Antibody Fv design against a halobacterial MarR family transcriptional regulator

Target sequence: MFSDEPRSLPDWIERGYEILSSEIMEGGHGEGLPRDSARDTLIGHEDFPDNPDDAEYAIDQLLNSGWLYEVAGKLRITTPEE

Starting Fv: VH: QVQLQHSGGGLEQPGGSLRISCAASGFTFSKYPMSWVRQAPGKGLQWVSTIRPDGSPTHYADSVRGRFTVSRDTSKNMVYLQMNSLRVEDTALYYCVKEKGKSSFWGQGTLVTVSS VL: DIQMTQSPATLSVSPGETVTLSCRASQSISKYVAWYRHKAGQAPMILVSGGSKLASGAPARFSGSGYGTEFTLTITSLQSEDFAVYYCLQYDSYPYTFGQGTKVEVK

Modelled complex:
């Protein structure tokens, strides 16, 4: 939806996107969410695997797929064109 | 409720092969990483391998890398450990483990014995 | 590989006592340690993860502490089911590694 690919990511990674999107939107992260904070947010959520390697893998997949982007170590939601 | 049902253990000779299996139920299998952990007689726990929910990438302890292959079949809710080039030191009780989301659950284990 | 060293190797105590088990990592693992209780003939049971988060279903008498390289598990008022072997596990980075275990036995 926010990239040129259909929703092809595994469900557990899409759940990671939902969790991070909620934190970015509601947490007052005007310049984006620091990568370490994003990892901790995922690990702390009951609907996500709680080890750092899976959190980092999911963040990498979201970045590589264009669902998120990174500026100066901070994650931001890719905004679709209106 | 979470259940992890083991099968496929037994006796093999050094250099042989064996596949052990774990059938998962009571949770959304596709959501969680799965691991194998083993305990040799009189020894402590050793992590063996982990497979992510989407099946890749896989990770292995140094002592089994190149000899063991972990895989999963989401359509059957199964986790497998293919053990090749078996050694006497691979003799152990092998546990299938649902990795931590909210909690971790361990199966009852299956015994693999490697002896001449 | 990250080595996890547990101490003591064996602890002889009476029911109702409070004990503290230790686990040391060979390099910083942040908070990414888990503690397990392993009773003979049963599958291991997770007690604590993330250094200090009590696992779902684990008794409240268990508490974890530590960050970096030094970690402890405290058991208040030992019960009969607590006489078992305890393992720490680092899950900061692959390969994941267990400590060698601490056996808690009745005095």
């Amino acid at each position: 939806m926010f990239s040129d690919e259909p929703r092809s990511l595994p469900d557990w990674i899409e759940r990671g996107y939902e969790i991070l999107s909620s934190e970015i939107m509601e947490g007052g992260h005007g310049e984006g969410l620091p990568r370490d904070s994003a990892r901790d947010t995922l690990i702390g959520h009951e609907d996500f695997p709680d080890n750092p390697d899976d959190a980092e893998y999911a963040i990498d997949q979201l970045l590589n797929s264009g669902w998120l982007y990174e500026v100066a170590g901070k994650l931001r939601i890719t905004t679709p064109e209106e | 409720q979470v259940q992890l049902q083991h099968s496929g253990g037994g006796l093999e000779q050094p250099g042989g092969s064996l596949r052990i299996s774990c059938a998962a139920s009571g949770f959304t299998f596709s959501k969680y990483p799965m691991s194998w952990v083993r305990q040799a007689p009189g020894k402590g726990l050793q992590w063996v391998s982990t497979i992510r929910p989407d099946g890749s990438p896989t990770h292995y302890a140094d002592s089994v890398r190149g000899r063991f292959t972990v895989s999963r079949d989401t359509s059957k809710n199964m986790v497998y450990l293919q053990m090749n080039s078996l050694r006497v030191e691979d003799t152990a009780l092998y546990y299938c483990v649902k990795e931590k989301g909210k909690s971790s659950f361990w199966g009852q284990g299956t015994l693999v014995t490697v002896s001449s | 590989d990250i080595q996890m060293t547990q101490s003591p190797a064996t602890l002889s105590v009476s029911p109702g006592e409070t004990v503290t088990l230790s686990c040391r990592a060979s390099q910083s693992i942040s908070k990414y340690v888990a503690w397990y209780r392993h009773k003979a003939g049963q599958a291991p049971m997770i007690l604590v993860s993330g250094g200090s988060k009590l696992a779902s279903g684990a008794p409240a008498r268990f508490s974890g502490s530590g960050y970096g390289t030094e970690f402890t598990l405290t058991i208040t008022s030992l019960q009969s089911e607590d006489f078992a072997v305890y393992y720490c596990l680092q899950y900061d980075s692959y390969p994941y590694t267990f400590g060698q275990g601490t056996k808690v036995e009745v005095k």

The site on this regulator is acidic. It includes a loop carrying P49, D50 and N51, the following helix with P52, D53, D54 and Y57, and nearby P10, W12 and I43. H: and L: mark the antibody's heavy and light chains, each numbered sequentially, and target residues have no prefix. Each trial mutates the reference, the best design so far, which is initially the starting Fv. Structures and binding outcomes all come from prediction, with nothing measured.

Trial 1. H:P53F, H:K100G, H:G101Y and L:Y96R are made together. H:P53 packs on W12, H:K100 lies against D50, H:G101 grazes D50, and L:Y96 hydrogen-bonds to N51. Predicted affinity falls sharply. The variant has no reliable pose, so its contacts cannot be read. Exchanging proline and glycines may reshape the heavy-chain loops, but no one mutation can be blamed.

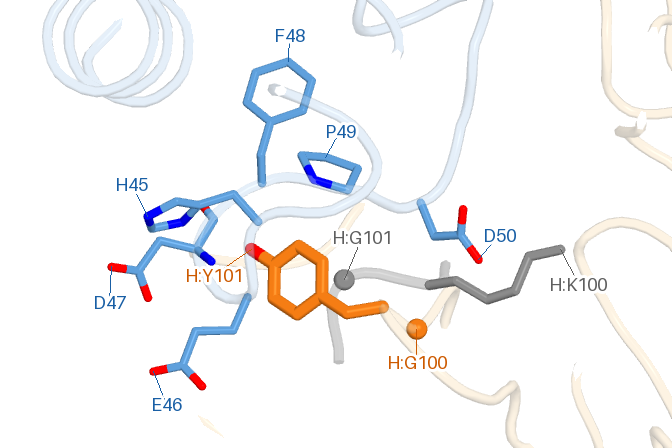
H:G101Y and H:K100G beside target residues H45 to D50, with old side chains gray, new ones orange and the target blue. Here and below, any dashes link polar atoms that lie close in one sampled model; the text counts only contacts that most of the models share.

Trial 2. The mutations are H:K31D, H:R52Y, H:S56F and H:K100H. H:K31 forms a salt bridge with D47, and H:R52 forms one with D54 while also contacting the D53 backbone and Y57. H:S56 skims Y57, and H:K100 packs on D50. This variant is predicted to bind far more tightly and becomes the reference. The pose shifts: H:D31 packs on P10 and hydrogen-bonds through its backbone to W12, despite the like charge of D11 nearby. H:Y52 hydrogen-bonds to the side chain and backbone of D54 and packs on Y57, which H:F56 only brushes. H:H100 rests on W12 and P49, and L:K53 gains a salt bridge with D50. Three basic side chains are gone, so fit probably matters more than overall charge.

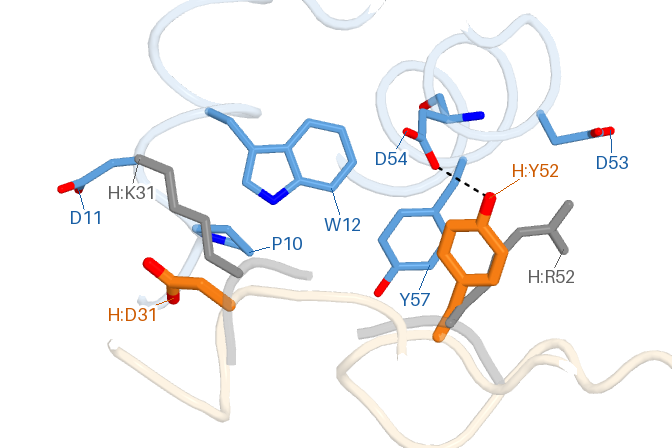
H:R52Y and H:K31D with P10, W12, D54 and Y57, the earlier binder overlaid on the new pose.

Trial 3. H:Y52L alone replaces the tyrosine that hydrogen-bonds to D54 and packs on Y57. The mutation is predicted to be severely damaging, and no dependable pose emerges. Leucine has neither hydroxyl nor aromatic ring, which suggests that hydrophobic bulk is not enough here.

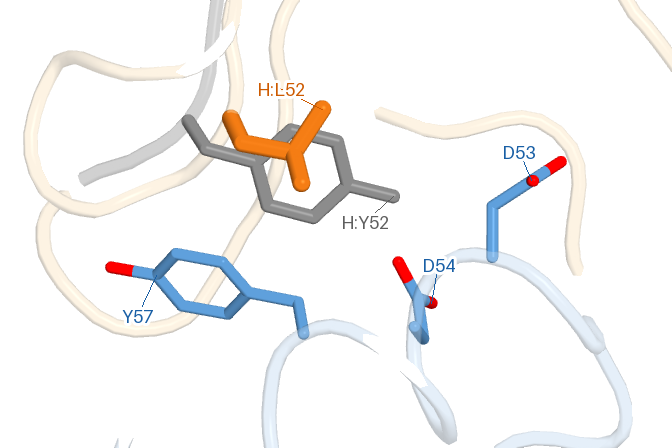
H:Y52L near D53, D54 and Y57, overlaid on the reference pose.

Trial 4. H:F56I accompanies L:Y91S, L:Y94F and L:Y96E. H:F56 brushes Y57, L:Y91 packs on N51 and P52, and the other two tyrosines pack on D53, with L:Y96 also hydrogen-bonding to it. Binding is predicted to be much weaker. H:I56 and L:F94 keep similar contacts, but L:S91 hardly reaches the target, and L:E96 hydrogen-bonds to N51 instead of D53. Lost packing and an extra carboxylate near an acidic surface are plausible causes.

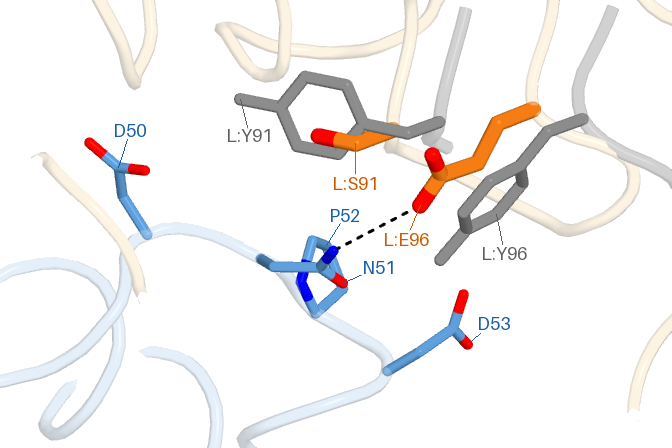
L:Y91S and L:Y96E facing D50, N51, P52 and D53.

Trial 5. L:Y96W changes only the tyrosine that packs against and hydrogen-bonds to D53. Predicted affinity falls. Tryptophan just grazes N51 and D53, and a new hydrogen bond from L:Y91 to the D50 backbone does not compensate. The larger ring apparently cannot place a donor where the tyrosine hydroxyl sits.

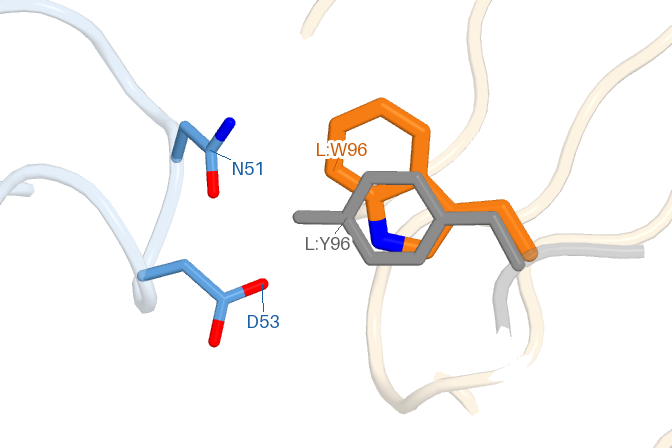
L:Y96W beside N51 and D53.

Trial 6. H:D31A, H:Y32N and L:S49A are combined. H:D31 contacts P10 and W12 close to D11, H:Y32 packs on W12, and framework residue L:S49 skims D50. The set is predicted to be highly damaging, leaving the pose unresolved. Smaller side chains in CDR-H1 may leave P10 and W12 poorly covered, outweighing any relief of repulsion from D11.

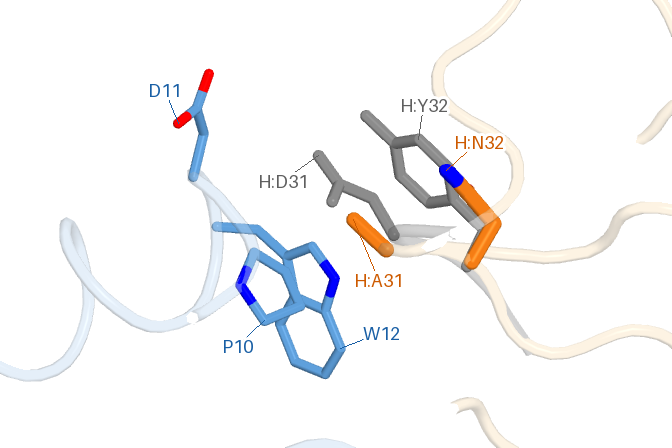
H:D31A and H:Y32N near P10, D11 and W12, overlaid on the reference pose.

Trial 7. H:H100Y comes with L:S49K and L:G50A. The histidine packs on W12 and P49, while both light-chain residues lightly touch D50. Predicted affinity drops steeply. Yet H:Y100 keeps both partners, L:K49 still skims D50, L:A50 packs on it, and L:K31 gains a salt bridge to it. These contacts do not explain the loss.

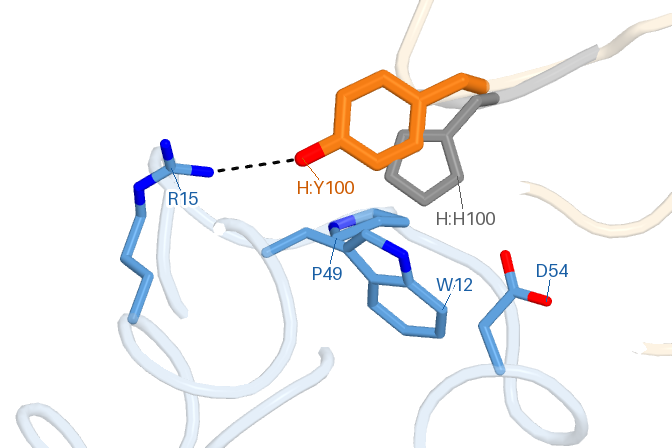
H:H100Y among W12, R15, P49 and D54.

Trial 8. This trial makes H:F56I, H:P57N, H:H100P and L:Y91R. H:F56 brushes Y57, H:P57 packs on it, H:H100 lies on W12 and P49, and L:Y91 covers N51 and P52. The set is predicted to be tolerated, with about the same affinity, and the reference stays. H:N57 and H:P100 preserve the packing, H:I56 loses steady contact, and L:R91 touches only lightly. H:P33 now reaches W12, and H:K102 hydrogen-bonds to the E46 backbone, so gains may be offsetting losses.

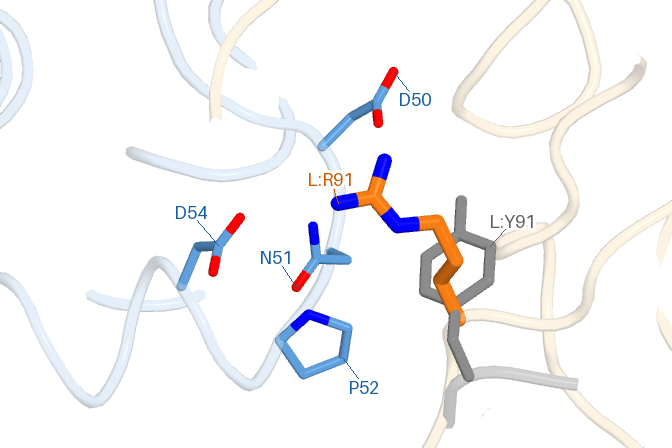
L:Y91R near D50, N51, P52 and D54.

Trial 9. H:D31W replaces the aspartate that sits on P10, close to D11, with its backbone bonded to W12. The variant is predicted to bind far more weakly. Tryptophan keeps that bond and packs on P10 and D11, but the pose shifts. H:H100 loses W12 and P49, and H:D54 loses a hydrogen bond to Y57. The bulky ring probably displaces the heavy chain.

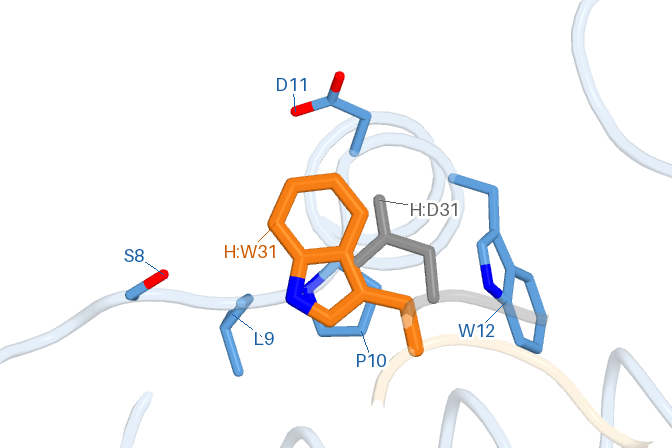
H:D31W beside target residues S8 to W12.

Trial 10. H:Y52R and H:P53M join L:K53R and L:Y96N. The heavy-chain pair packs on Y57, with H:Y52 also bonded to D54. L:K53 forms a salt bridge with D50, and L:Y96 hydrogen-bonds to D53. A large fall in affinity is predicted, with no trustworthy pose. Both tyrosines already proved sensitive to single mutations, so their removal is a likely cause, even though arginine occupies position H:52 in the starting design.

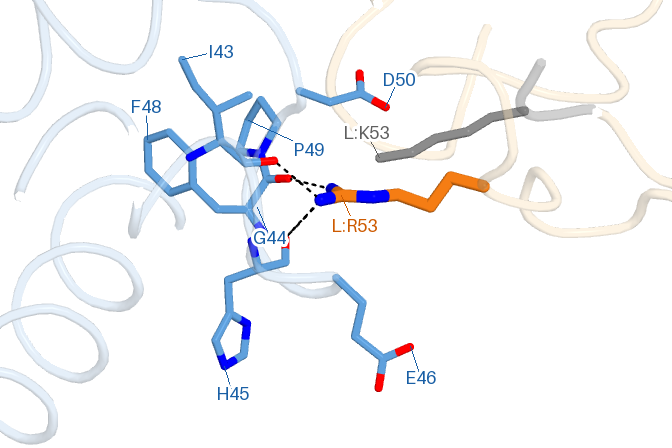
L:K53R near I43, E46, P49 and D50.

Trial 11. The mutations are H:Y32F, H:Y52S and L:G50S, at residues that respectively pack on W12, contact D54 and Y57, and graze D50. Together they are predicted to be very damaging, and the complex has no settled arrangement. Serine retains a hydroxyl at H:52 but is probably too short to reach D54, although the other mutations may contribute.

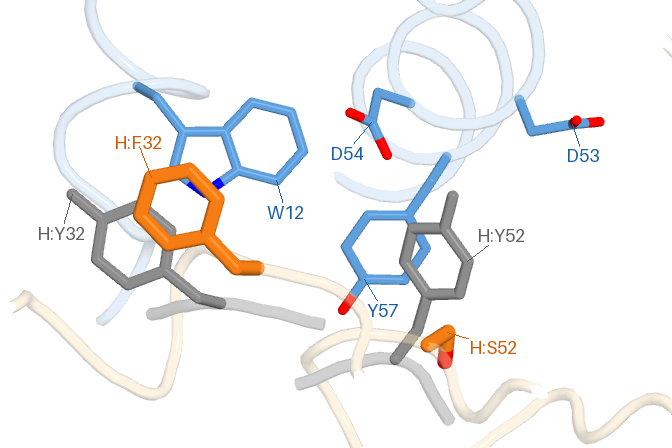
H:Y52S and H:Y32F with W12, D53, D54 and Y57, overlaid on the reference pose.

Trial 12. H:Y52F is made with H:G101T and L:S49T. H:Y52 bonds to D54 and lies on Y57, while H:G101 skims P49 and L:S49 skims D50. Predicted affinity again falls heavily, and the pose is uncertain. Phenylalanine keeps the ring but cannot hydrogen-bond to D54. This suggests that the hydroxyl matters, though the threonines could also be responsible.

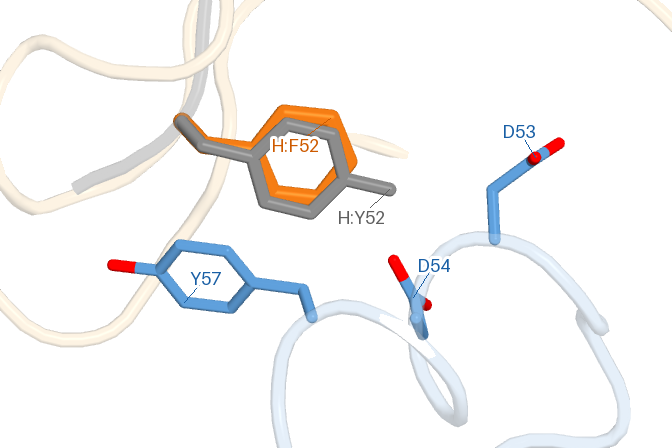
H:Y52F near D53, D54 and Y57, overlaid on the reference pose.

Trial 13. H:Y32V, L:S49D and L:Y94I alter residues that pack on W12, brush D50 and pack on D53, respectively. Much weaker binding is predicted. L:I94 still packs on D53, but neither H:V32 nor L:D49 holds a steady contact. L:K53 stops packing on D50, while L:K31 gains a salt bridge there. Uncovering W12 and adding negative charge near D50 may both cost affinity.

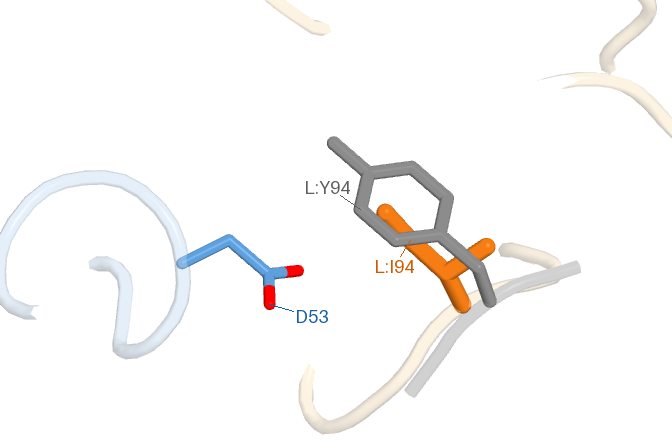
L:Y94I beside D53.

Trial 14. H:P57T alone changes a CDR-H2 proline that packs on Y57. The mutation is predicted to be advantageous and is carried into the reference. Threonine keeps that packing, H:Y52 now packs on D54, and H:P53 reaches P10. H:D54 switches to hydrogen-bonding Y57 through its backbone. Removing the proline may let the loop settle more closely, although the asparagine in trial 8 gives no net gain among its companion mutations.

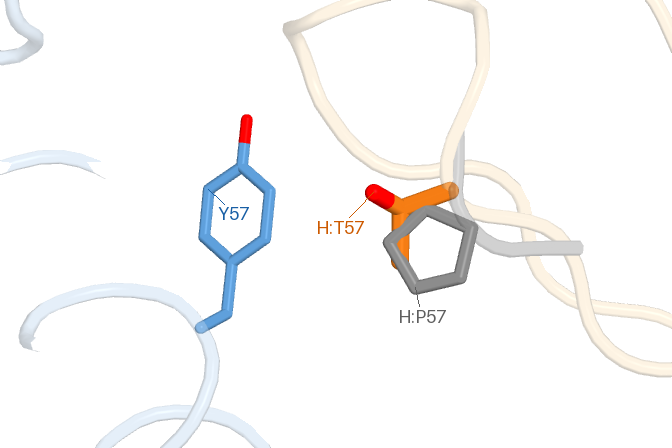
H:P57T beside Y57.

Trial 15. H:D31N, H:D54G and H:T57H are combined. H:D31 contacts P10 and W12 near D11. H:D54 packs on Y57 and hydrogen-bonds to both Y57 and Q61, and H:T57 also packs on Y57. Predicted affinity falls a long way. H:N31 and H:H57 retain the packing, but H:G54 has no steady contact and H:P53 leaves P10. Loss of the H:D54 interactions is the most visible explanation, though it is not isolated.

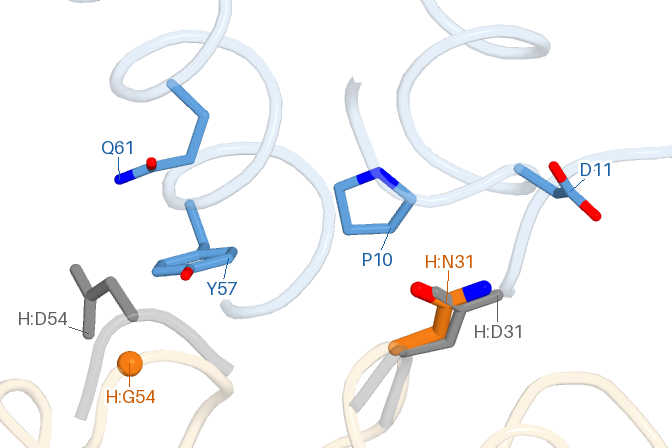
H:D31N and H:D54G with P10, D11, Y57 and Q61.

Trial 16. The light chain receives L:Y32F, L:D92S and L:Y94R. L:Y32 packs on I43 and P52, L:D92 grazes P52 and D53, and L:Y94 packs on D53. The variant is predicted to bind more tightly and becomes the reference. L:R94 adds a salt bridge with D53, L:F32 extends its packing to D50, and L:S92 only skims P52. The L:G50 backbone and L:Y91 gain hydrogen bonds to D50, while L:K31 loses its salt bridge there. Removing an acid and adding a base near D53 plausibly helps, but the credit belongs to the set.

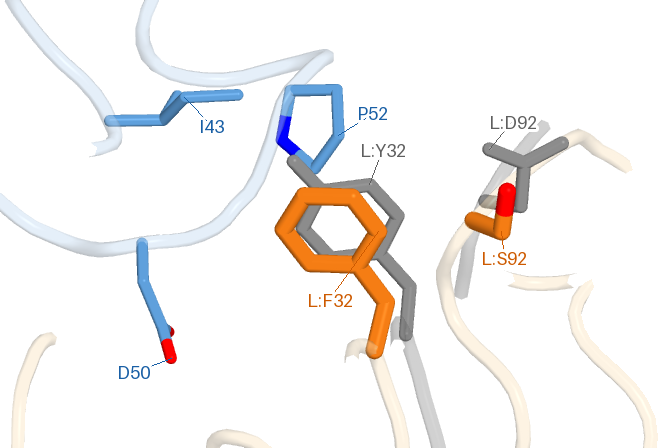
L:Y32F and L:D92S near I43, D50 and P52.

Trial 17. L:G50S, L:K53E and L:Y91Q surround D50. The L:G50 backbone hydrogen-bonds to it, L:K53 brushes it, and L:Y91 bonds to it while packing on D50, N51 and P52. The combination is predicted to be strongly damaging. L:S50 bonds to and packs on D50, but L:E53 loses contact and L:Q91 scarcely touches N51 and P52. Heavy-chain hydrogen bonds to the D54 backbone and Q61 also disappear. Reduced packing and a charge reversal near D50 probably combine.

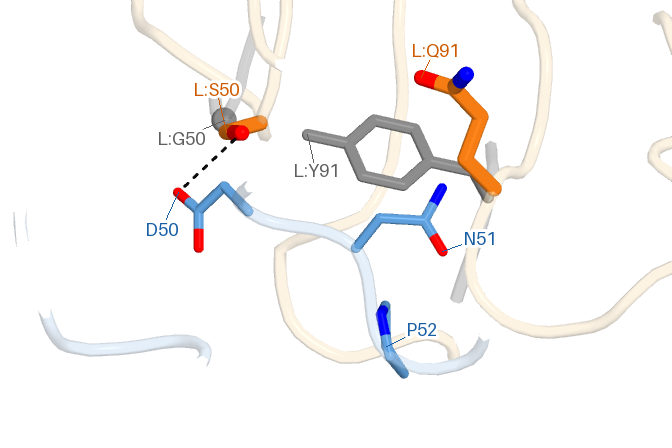
L:Y91Q and L:G50S facing D50, N51 and P52.

The best design is the reference from trial 16, which carries H:K31D, H:R52Y, H:S56F, H:P57T, H:K100H, L:Y32F, L:D92S and L:Y94R. It is predicted to bind far more tightly than the starting Fv, with a confidently modelled interface.

Final Fv: VH: QVQLQHSGGGLEQPGGSLRISCAASGFTFSDYPMSWVRQAPGKGLQWVSTIYPDGFTTHYADSVRGRFTVSRDTSKNMVYLQMNSLRVEDTALYYCVKEHGKSSFWGQGTLVTVSS VL: DIQMTQSPATLSVSPGETVTLSCRASQSISKFVAWYRHKAGQAPMILVSGGSKLASGAPARFSGSGYGTEFTLTITSLQSEDFAVYYCLQYSSRPYTFGQGTKVEVK

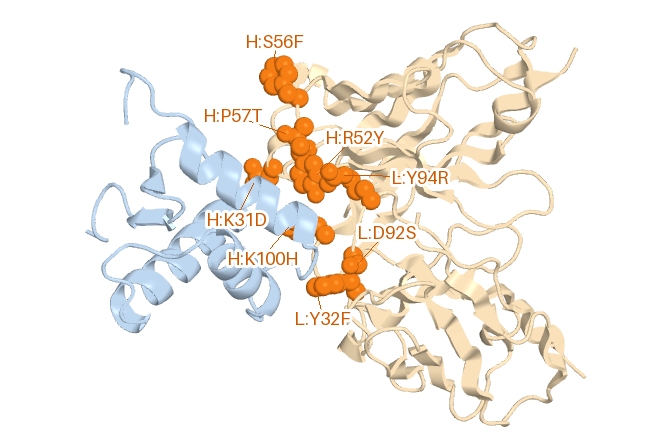
The final complex, with the target pale blue, the binder pale orange and side chains that differ from the start shown as orange spheres.

The predictions favor aromatic packing combined with well-placed hydrogen bonds to this target's aspartates. The clearest preferences are tyrosine at H:52, against D54 and Y57, and tyrosine at L:96, against D53. Threonine is favored over proline at H:57, and H:D54 supplies bonds to Y57 and Q61. Around P10, W12 and P49, the favored arrangement is a compact aspartate at H:31, tyrosine at H:32 and histidine at H:100, where proline is tolerated within one combination.

On the light chain, the predictions favor phenylalanine at L:32 against I43 and P52, serine at L:92 and arginine at L:94 facing D53, all supported only as a group. L:Y91 and L:G50 hold D50, although arginine at L:91 is tolerated in one set. They disfavor tryptophan at H:31 or L:96 and, on evidence from combined mutations, smaller residues at H:32 and new acids near D50 or D53. Positive charge alone does not ensure a predicted gain on this acidic surface.